# A helical minibinder against an Enterobacterales SMEK domain-containing protein

The target was a SMEK domain-containing protein from Enterobacterales, possibly a single domain of it.

Target sequence: MLHKKSAQENVAFGLAVLKYYLRFNSKENLQDANVSSEELISNLINILKDTNFVCTSEISATYPGIDALDKENKLGLQITHTKNTSKINKTIDKIRINKVNEEIDTLYFFITSERQKKYTIKAQCPKLNVTTNNILDFDDLTKLLSKSQDKLNKAESELMKAMPRLYHEGKE

Starting binder: SEELRRELEAVKESFRSFLEFSVEILQNLIDKAEEALKEGDEELAKEAKEFYNEIMSLVEKTKNSYREEIKELEEML

Backbone model:
């Protein structure tokens, strides 16, 4: 742990740096760690929501419309920079067409840019729960993690593992 | 005491490392804004400036936290 610097400060800074990397650098710019940005975001959502998302790239099966899957809880997560309602509706349609709604019953979005203030979700998919409350961005992540010291501490640890330069131990 | 001196040196090194990392990020954002302006992309330049300001604000908060910790340790010695 950094000396008197709080986990809230470390998480706020780390999330700002992650958002900057995603906007101005390729995903490969997390090169100091063995963790992709999608894996890091999934882990942060797991901390926030007490879920067990695993990136679909690590699974031998294809899941059109989602980037991470929590199979036990039947949850899907789409991670995207595209914030508009058209992207939301197209993702729901892709899930319906490819029958991914047989594997999940709830869909989350994480918008790596900035989510819209309002969404009009018109796409329909049988047995799939999608509400505007399931659409999150970095501001939501910062605000919601700040409500729990335990979640802040866990998020701090994940950010420091993924971005080792965020944290430096002093010398003897 | 020797424990306090070791802790003070650890905090100073952590502060130096944080500042070096922060300067690299802030400089890259300046470079991105300059590149965007050269290409006539005013919206991208504005976005890079907004990120610069956000990160700079967080850097200033953290600098104050380090300075307070260092002052407290120095006063205990």
């Amino acid at each position: 742990m950094l000396h008197k610097k709080s986990a809230q400060e470390n998480v706020a800074f780390g999330l700002a740096v992650l958002k900057y990397y995603l906007r101005f650098n390729s995903k490969e710019n997390l090169q100091d760690a063995n963790v992709s940005s999608e894996e890091l975001i999934s882990n942060l959502i797991n901390i926030l929501k007490d879920t067990n998302f695993v990136c679909t790239s690590e699974i031998s099966a294809t899941y059109p419309g989602i980037d991470a899957l929590d199979k036990e809880n039947k949850l899907g997560l789409q991670i995207t920079h595209t914030k508009n309602t058209s992207k939301i509706n197209k993702t729901i349609d892709k899930i319906r067409i490819n029958k991914v709604n047989e594997e999940i019953d709830t869909l989350y979005f994480f918008i790596t840019s900035e989510r819209q203030k309002k969404y009009t979700i018109k796409a329909q998919c049988p047995k799939l729960n999608v509400t505007t409350n399931n659409i999150l961005d970095f501001d939501d992540l910062t605000k919601l993690l700040s409500k729990s010291q335990d979640k802040l501490n866990k998020a701090e640890s994940e950010l420091m593992k993924a971005m080792p330069r965020l944290y430096h131990e002093g010398k003897e | 005491s020797e424990e306090l001196r070791r802790e003070l040196e650890a905090v100073k090194e952590s502060f130096r490392s944080f500042l070096e990392f922060s300067v690299e990020i802030l400089q890259n954002l300046i470079d991105k804004a300059e590149e965007a302006l050269k290409e006539g992309d005013e919206e991208l330049a504005k976005e890079a400036k907004e990120f610069y300001n956000e990160i700079m604000s967080l850097v200033e908060k953290t600098k104050n936290s380090y300075r307070e910790e260092i002052k407290e340790l120095e006063e205990m010695l």

All structures and binding effects here were computed, and would need confirming by experiment.

## The two ends of the target chain

The first round changed S to N at position 17, in binder helix 1, and predicted binding was essentially unchanged. Both side chains rested against target H168, so the amide apparently added little. The starting design remained the parent sequence.

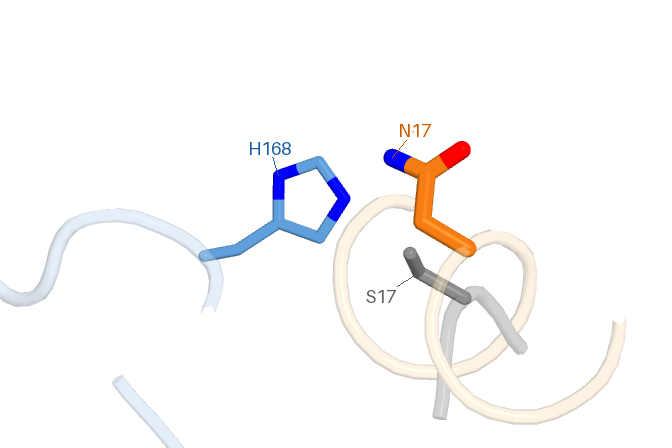
S to N at position 17 beside target H168, with the old side chain gray, the new one orange and target residues blue. Dashes in these pictures mark polar contacts in a single prediction; some don't hold up in repeat predictions, and the text doesn't count them.

Following E to L at position 69, in helix 2, the modelled complex was less stable. Leucine kept the glutamate's contact with target H3 and added L2, while binder I55 picked up target A16. The loss despite these gains suggested that the target's lysine-rich N-terminal loop preferred an acidic neighbor.

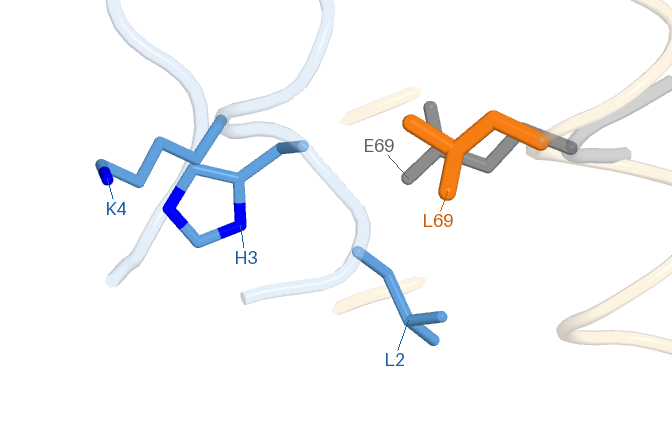
E to L at position 69, with target L2, H3 and K4.

Given L to Q at position 44 and E to K at position 69, binding was expected to diminish. Leucine had lain against target F24, whereas glutamine only grazed it and R23. Lysine gave up target H3 and merely brushed L2. Either weaker hydrophobic packing or the charge reversal could have been responsible.

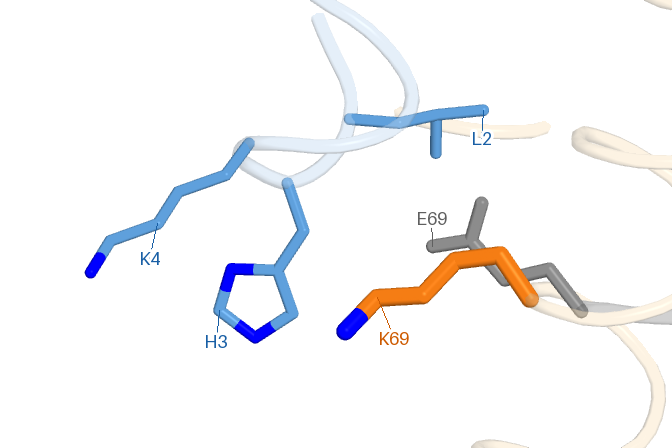
E to K at position 69, with target L2, H3 and K4.

## The target helix from F13 to F24

The variant with K to A at position 32 and L to F at position 44 was predicted to bind the target less well. Both original side chains had touched target F24, and although phenylalanine still did, alanine fell short. Binder E47 and F51 also stopped packing against target R23. New contacts, from binder F51 to target A16 and binder E68 to target K5, apparently did not compensate.

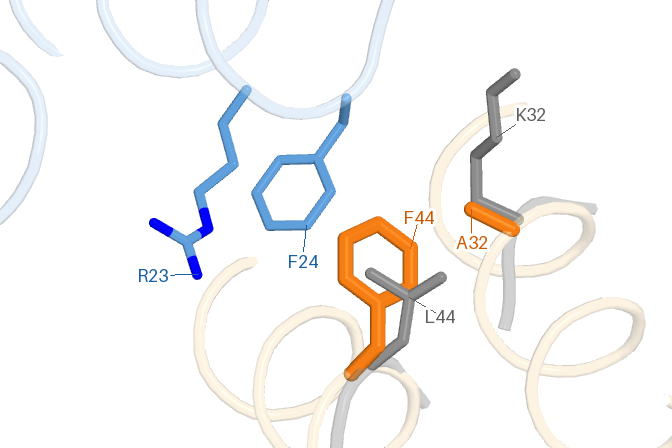
L to F at position 44 and K to A at position 32, with target R23 and F24.

With I to A at position 55, the modelled complex seemed more loosely bound. Isoleucine had only lightly touched target F13, A16 and Y20, and alanine brushed just F13. Yet the binder shifted: its F21 moved from target R165 and L166 to M163 and P164, and its E24 lost a salt bridge to R165. The isoleucine's bulk may have helped seat the helices.

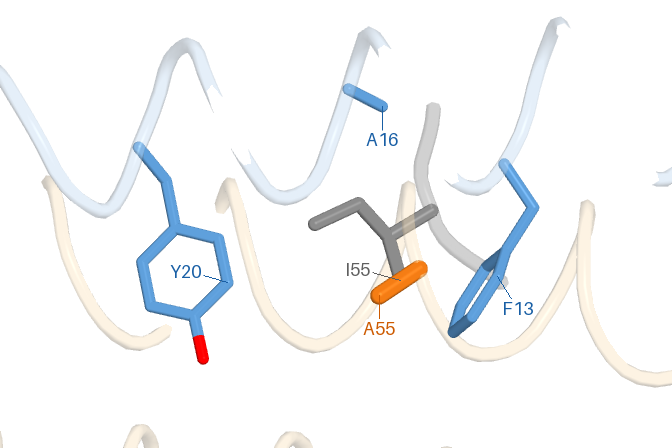
I to A at position 55, with target F13, A16 and Y20.

The binder bearing S to H at position 14 and A to V at position 48 was predicted to stick less well than the parent sequence. Serine had hardly reached target H168, whereas histidine hydrogen-bonded to its backbone and lay against H168 and E169. Valine turned a glancing contact with target F24 into a firm one, but binder L44 lost that ring. With further contacts gained elsewhere, the decline had no clear explanation.

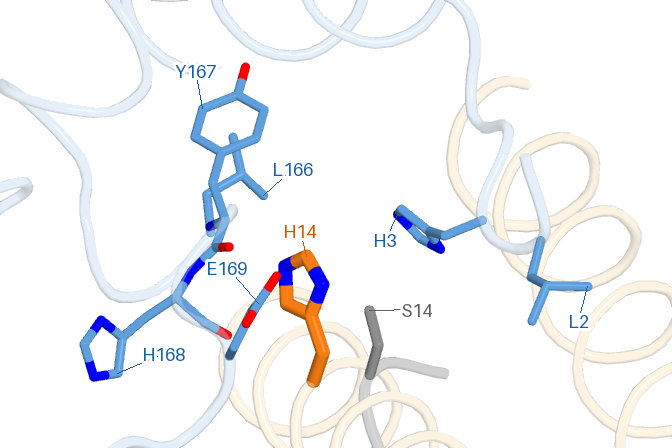
S to H at position 14, with target L2, H3 and L166 through E169.

The variant with N to D at position 28 showed improved predicted binding and became the parent sequence. Both residues lay against target Y20 and hydrogen-bonded to it, so the contacts alone did not explain the gain. A carboxylate may simply have been a better acceptor for the tyrosine hydroxyl.

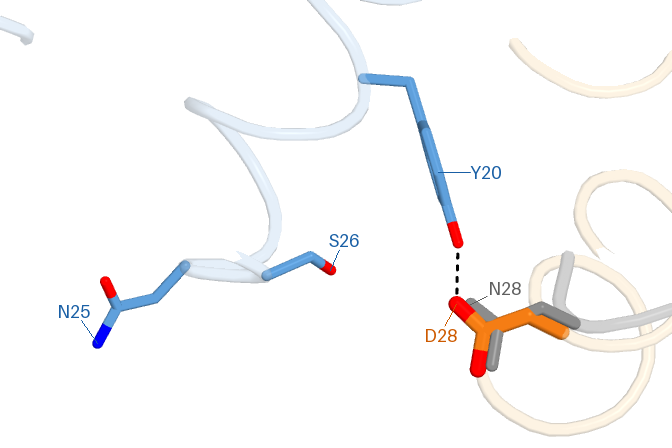
N to D at position 28, with target Y20, N25 and S26.

## Helix 1 and the target's C-terminal stretch

Following S to N at position 17 and F to V at position 21, the computed complex was more stable, and both substitutions were carried forward. Asparagine kept target H168 and now hydrogen-bonded to the backbone of R165. Phenylalanine had touched target V17, R165 and L166, while valine kept only R165. Since asparagine alone had been neutral earlier, the smaller neighbor may have let it approach the backbone, though valine was never tested separately.

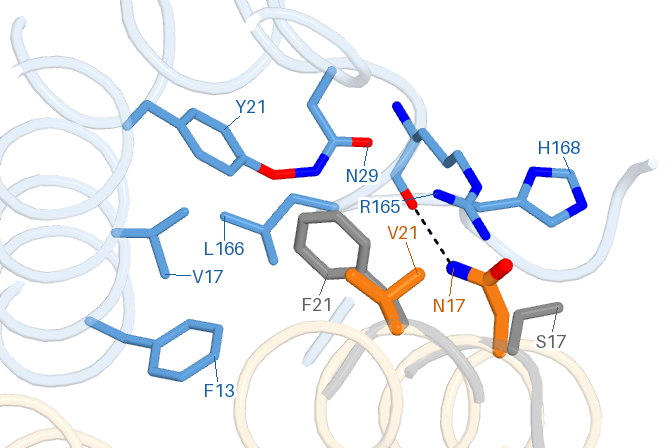
F to V at position 21 and S to N at position 17, with target residues including V17, R165, L166 and H168.

Given A to S at position 10, expected binding was about the same, and the substitution was not kept. Alanine had skimmed target E169 and G170, and serine skimmed only G170. Binder S14 lost its contact with E169, apparently at little cost.

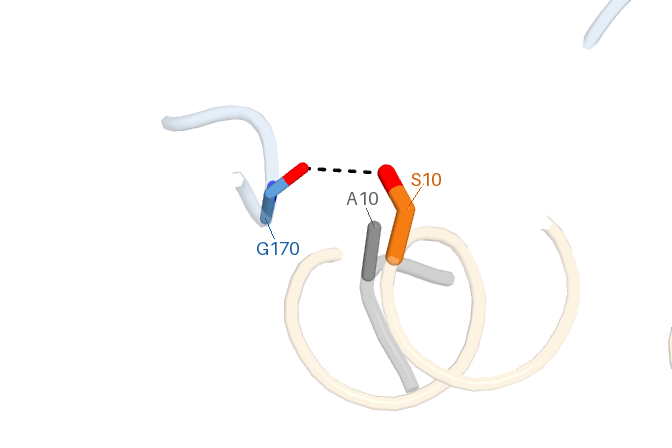
A to S at position 10, with target G170.

The variant with E to V at position 24 and E to D at position 47 was predicted to bind worse. Valine lost the salt bridge to target R165, and binder S14 and N17 lost their hydrogen bonds to the target backbone at H168 and R165. The shorter aspartate kept its salt bridge to target R23 but no longer lay along it. The disrupted polar network was a plausible cause, but neither substitution was isolated.

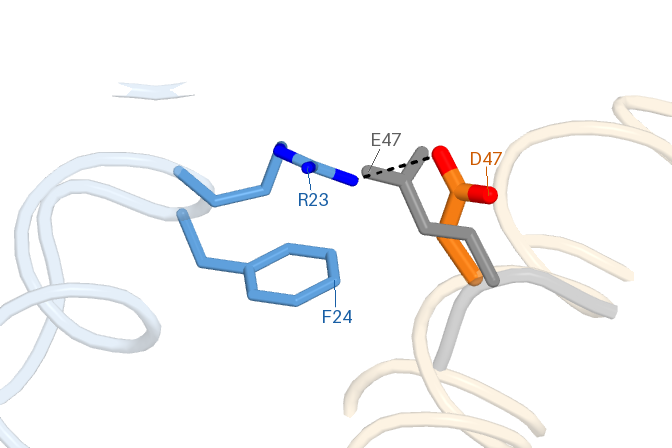
E to D at position 47, with target R23 and F24.

## Along helix 2

With A to L at position 48 and I to V at position 55, the modelled complex seemed much more loosely bound. Leucine touched target F24, as alanine by now did, but valine lost the isoleucine's contact with target Y20. Binder S14 lost its backbone hydrogen bond to target H168 and binder F51 left R23, although binder E54 gained a salt bridge to K19. Crowding at 48, a gap at 55, or both could have unsettled the fit.

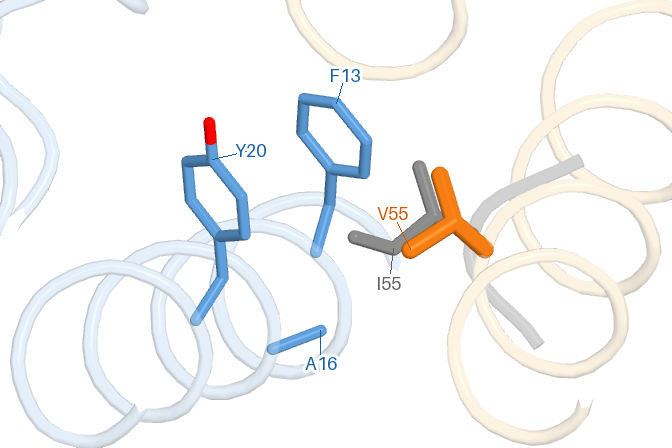
I to V at position 55, with target F13, A16 and Y20.

The binder bearing E to R at position 54 was predicted to stick about as well as the parent sequence, which stayed in place. Glutamate had only grazed target A16 and arginine made no lasting contact, so charge here seemed to matter little.

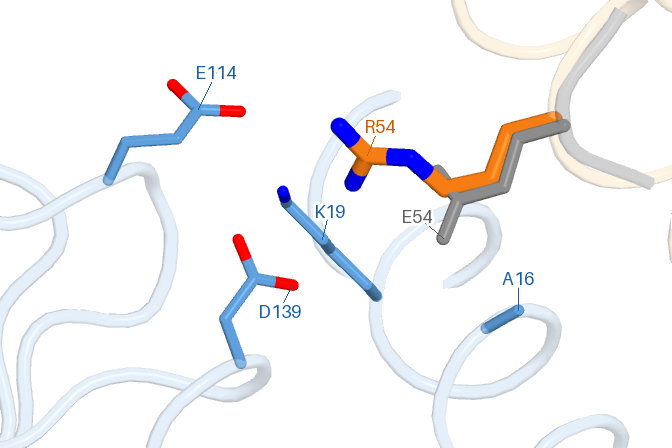
E to R at position 54, with target A16, K19, E114 and D139.

The variant with L to Y at position 58 and K to I at position 61 showed much the same predicted binding and was not retained. Tyrosine kept the leucine's contacts with target A12 and F13 and added A16. Isoleucine settled against target E9, which lysine had scarcely reached. The extra packing brought no evident net benefit.

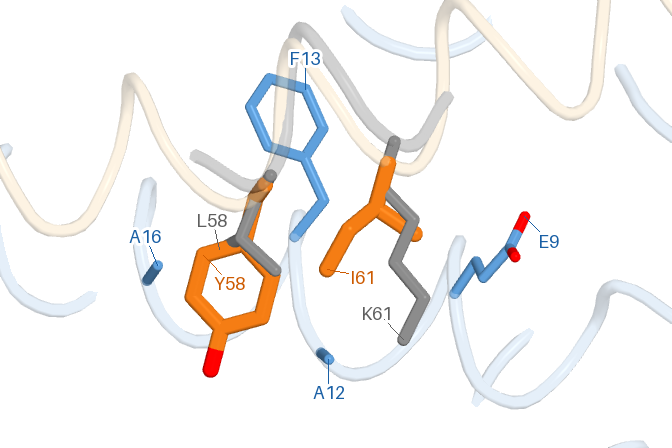
L to Y at position 58 and K to I at position 61, with target E9, A12, F13 and A16.

Following F to D at position 51, the modelled complex was more stable, and this became the parent sequence. Phenylalanine had spanned target K19, Y20, R23 and F24. Aspartate traded that for a salt bridge to R23, while binder L44 gained contact with R23 and binder E54 with A16. Charge pairing and a closer fit apparently outweighed both the lost ring and the proximity of binder D51 and E47 to the like-charged target E114.

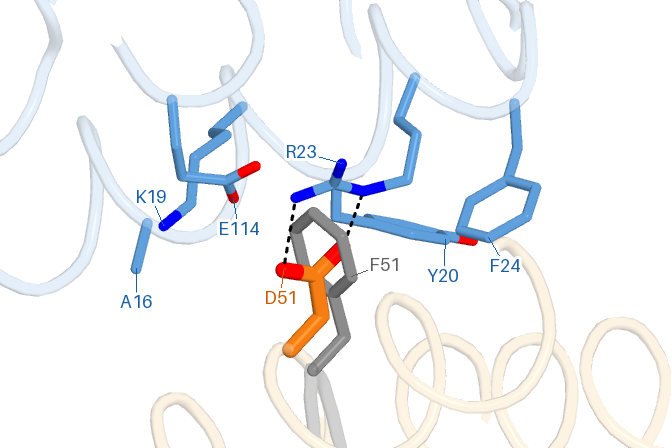
F to D at position 51, with target A16, K19, Y20, R23, F24 and E114.

Given Y to A at position 66, expected binding fell sharply, and the binder could no longer be placed reliably on the target. Tyrosine had only brushed target L2, too little to explain this. It may instead have braced the binder's own helices.

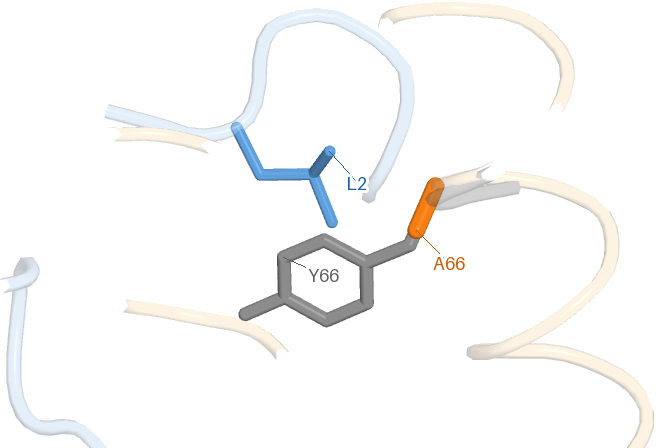
Y to A at position 66, with the variant overlaid on the earlier design's pose beside target L2.

## What the target wants from a binder

The best design combined N17, V21, D28 and D51. It had a confidently modelled interface and was predicted to bind far better than the start.

Final binder: SEELRRELEAVKESFRNFLEVSVEILQDLIDKAEEALKEGDEELAKEAKEDYNEIMSLVEKTKNSYREEIKELEEML

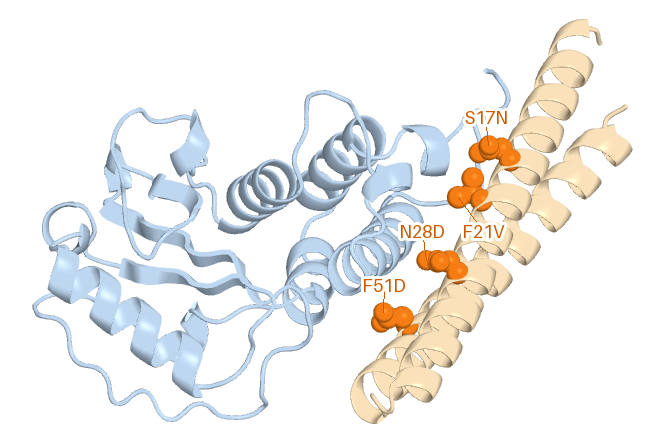
The whole final complex, target pale blue and binder pale orange, with side chains that differ from the start as orange spheres.

The predictions favored a hydrophobic center bordered by acidic side chains. Binder F18, I25, L29, L44, I55 and L58 covered the target helix bearing F13, V17, Y20 and F24, with binder K32 and A48 also against F24. Around them, the favored design had aspartate at 28 for target Y20, aspartate at 51 and glutamate at 47 for target R23, and glutamate at 69 for the N-terminal loop. At the target's C-terminal stretch, it combined glutamate at 24 and valine at 21 against R165 with serine at 14 and asparagine at 17 bonding to the backbone.

The predictions argued against shrinking binder I55 or Y66, or replacing E69 with leucine. Less certainly, since these came in pairs, they disfavored enlarging A48, replacing L44, or removing the side-chain reach of K32 or the charge of E24. Binder positions 10, 54, 58 and 61 tolerated the substitutions tried, and extra contacts alone were a poor guide to predicted binding.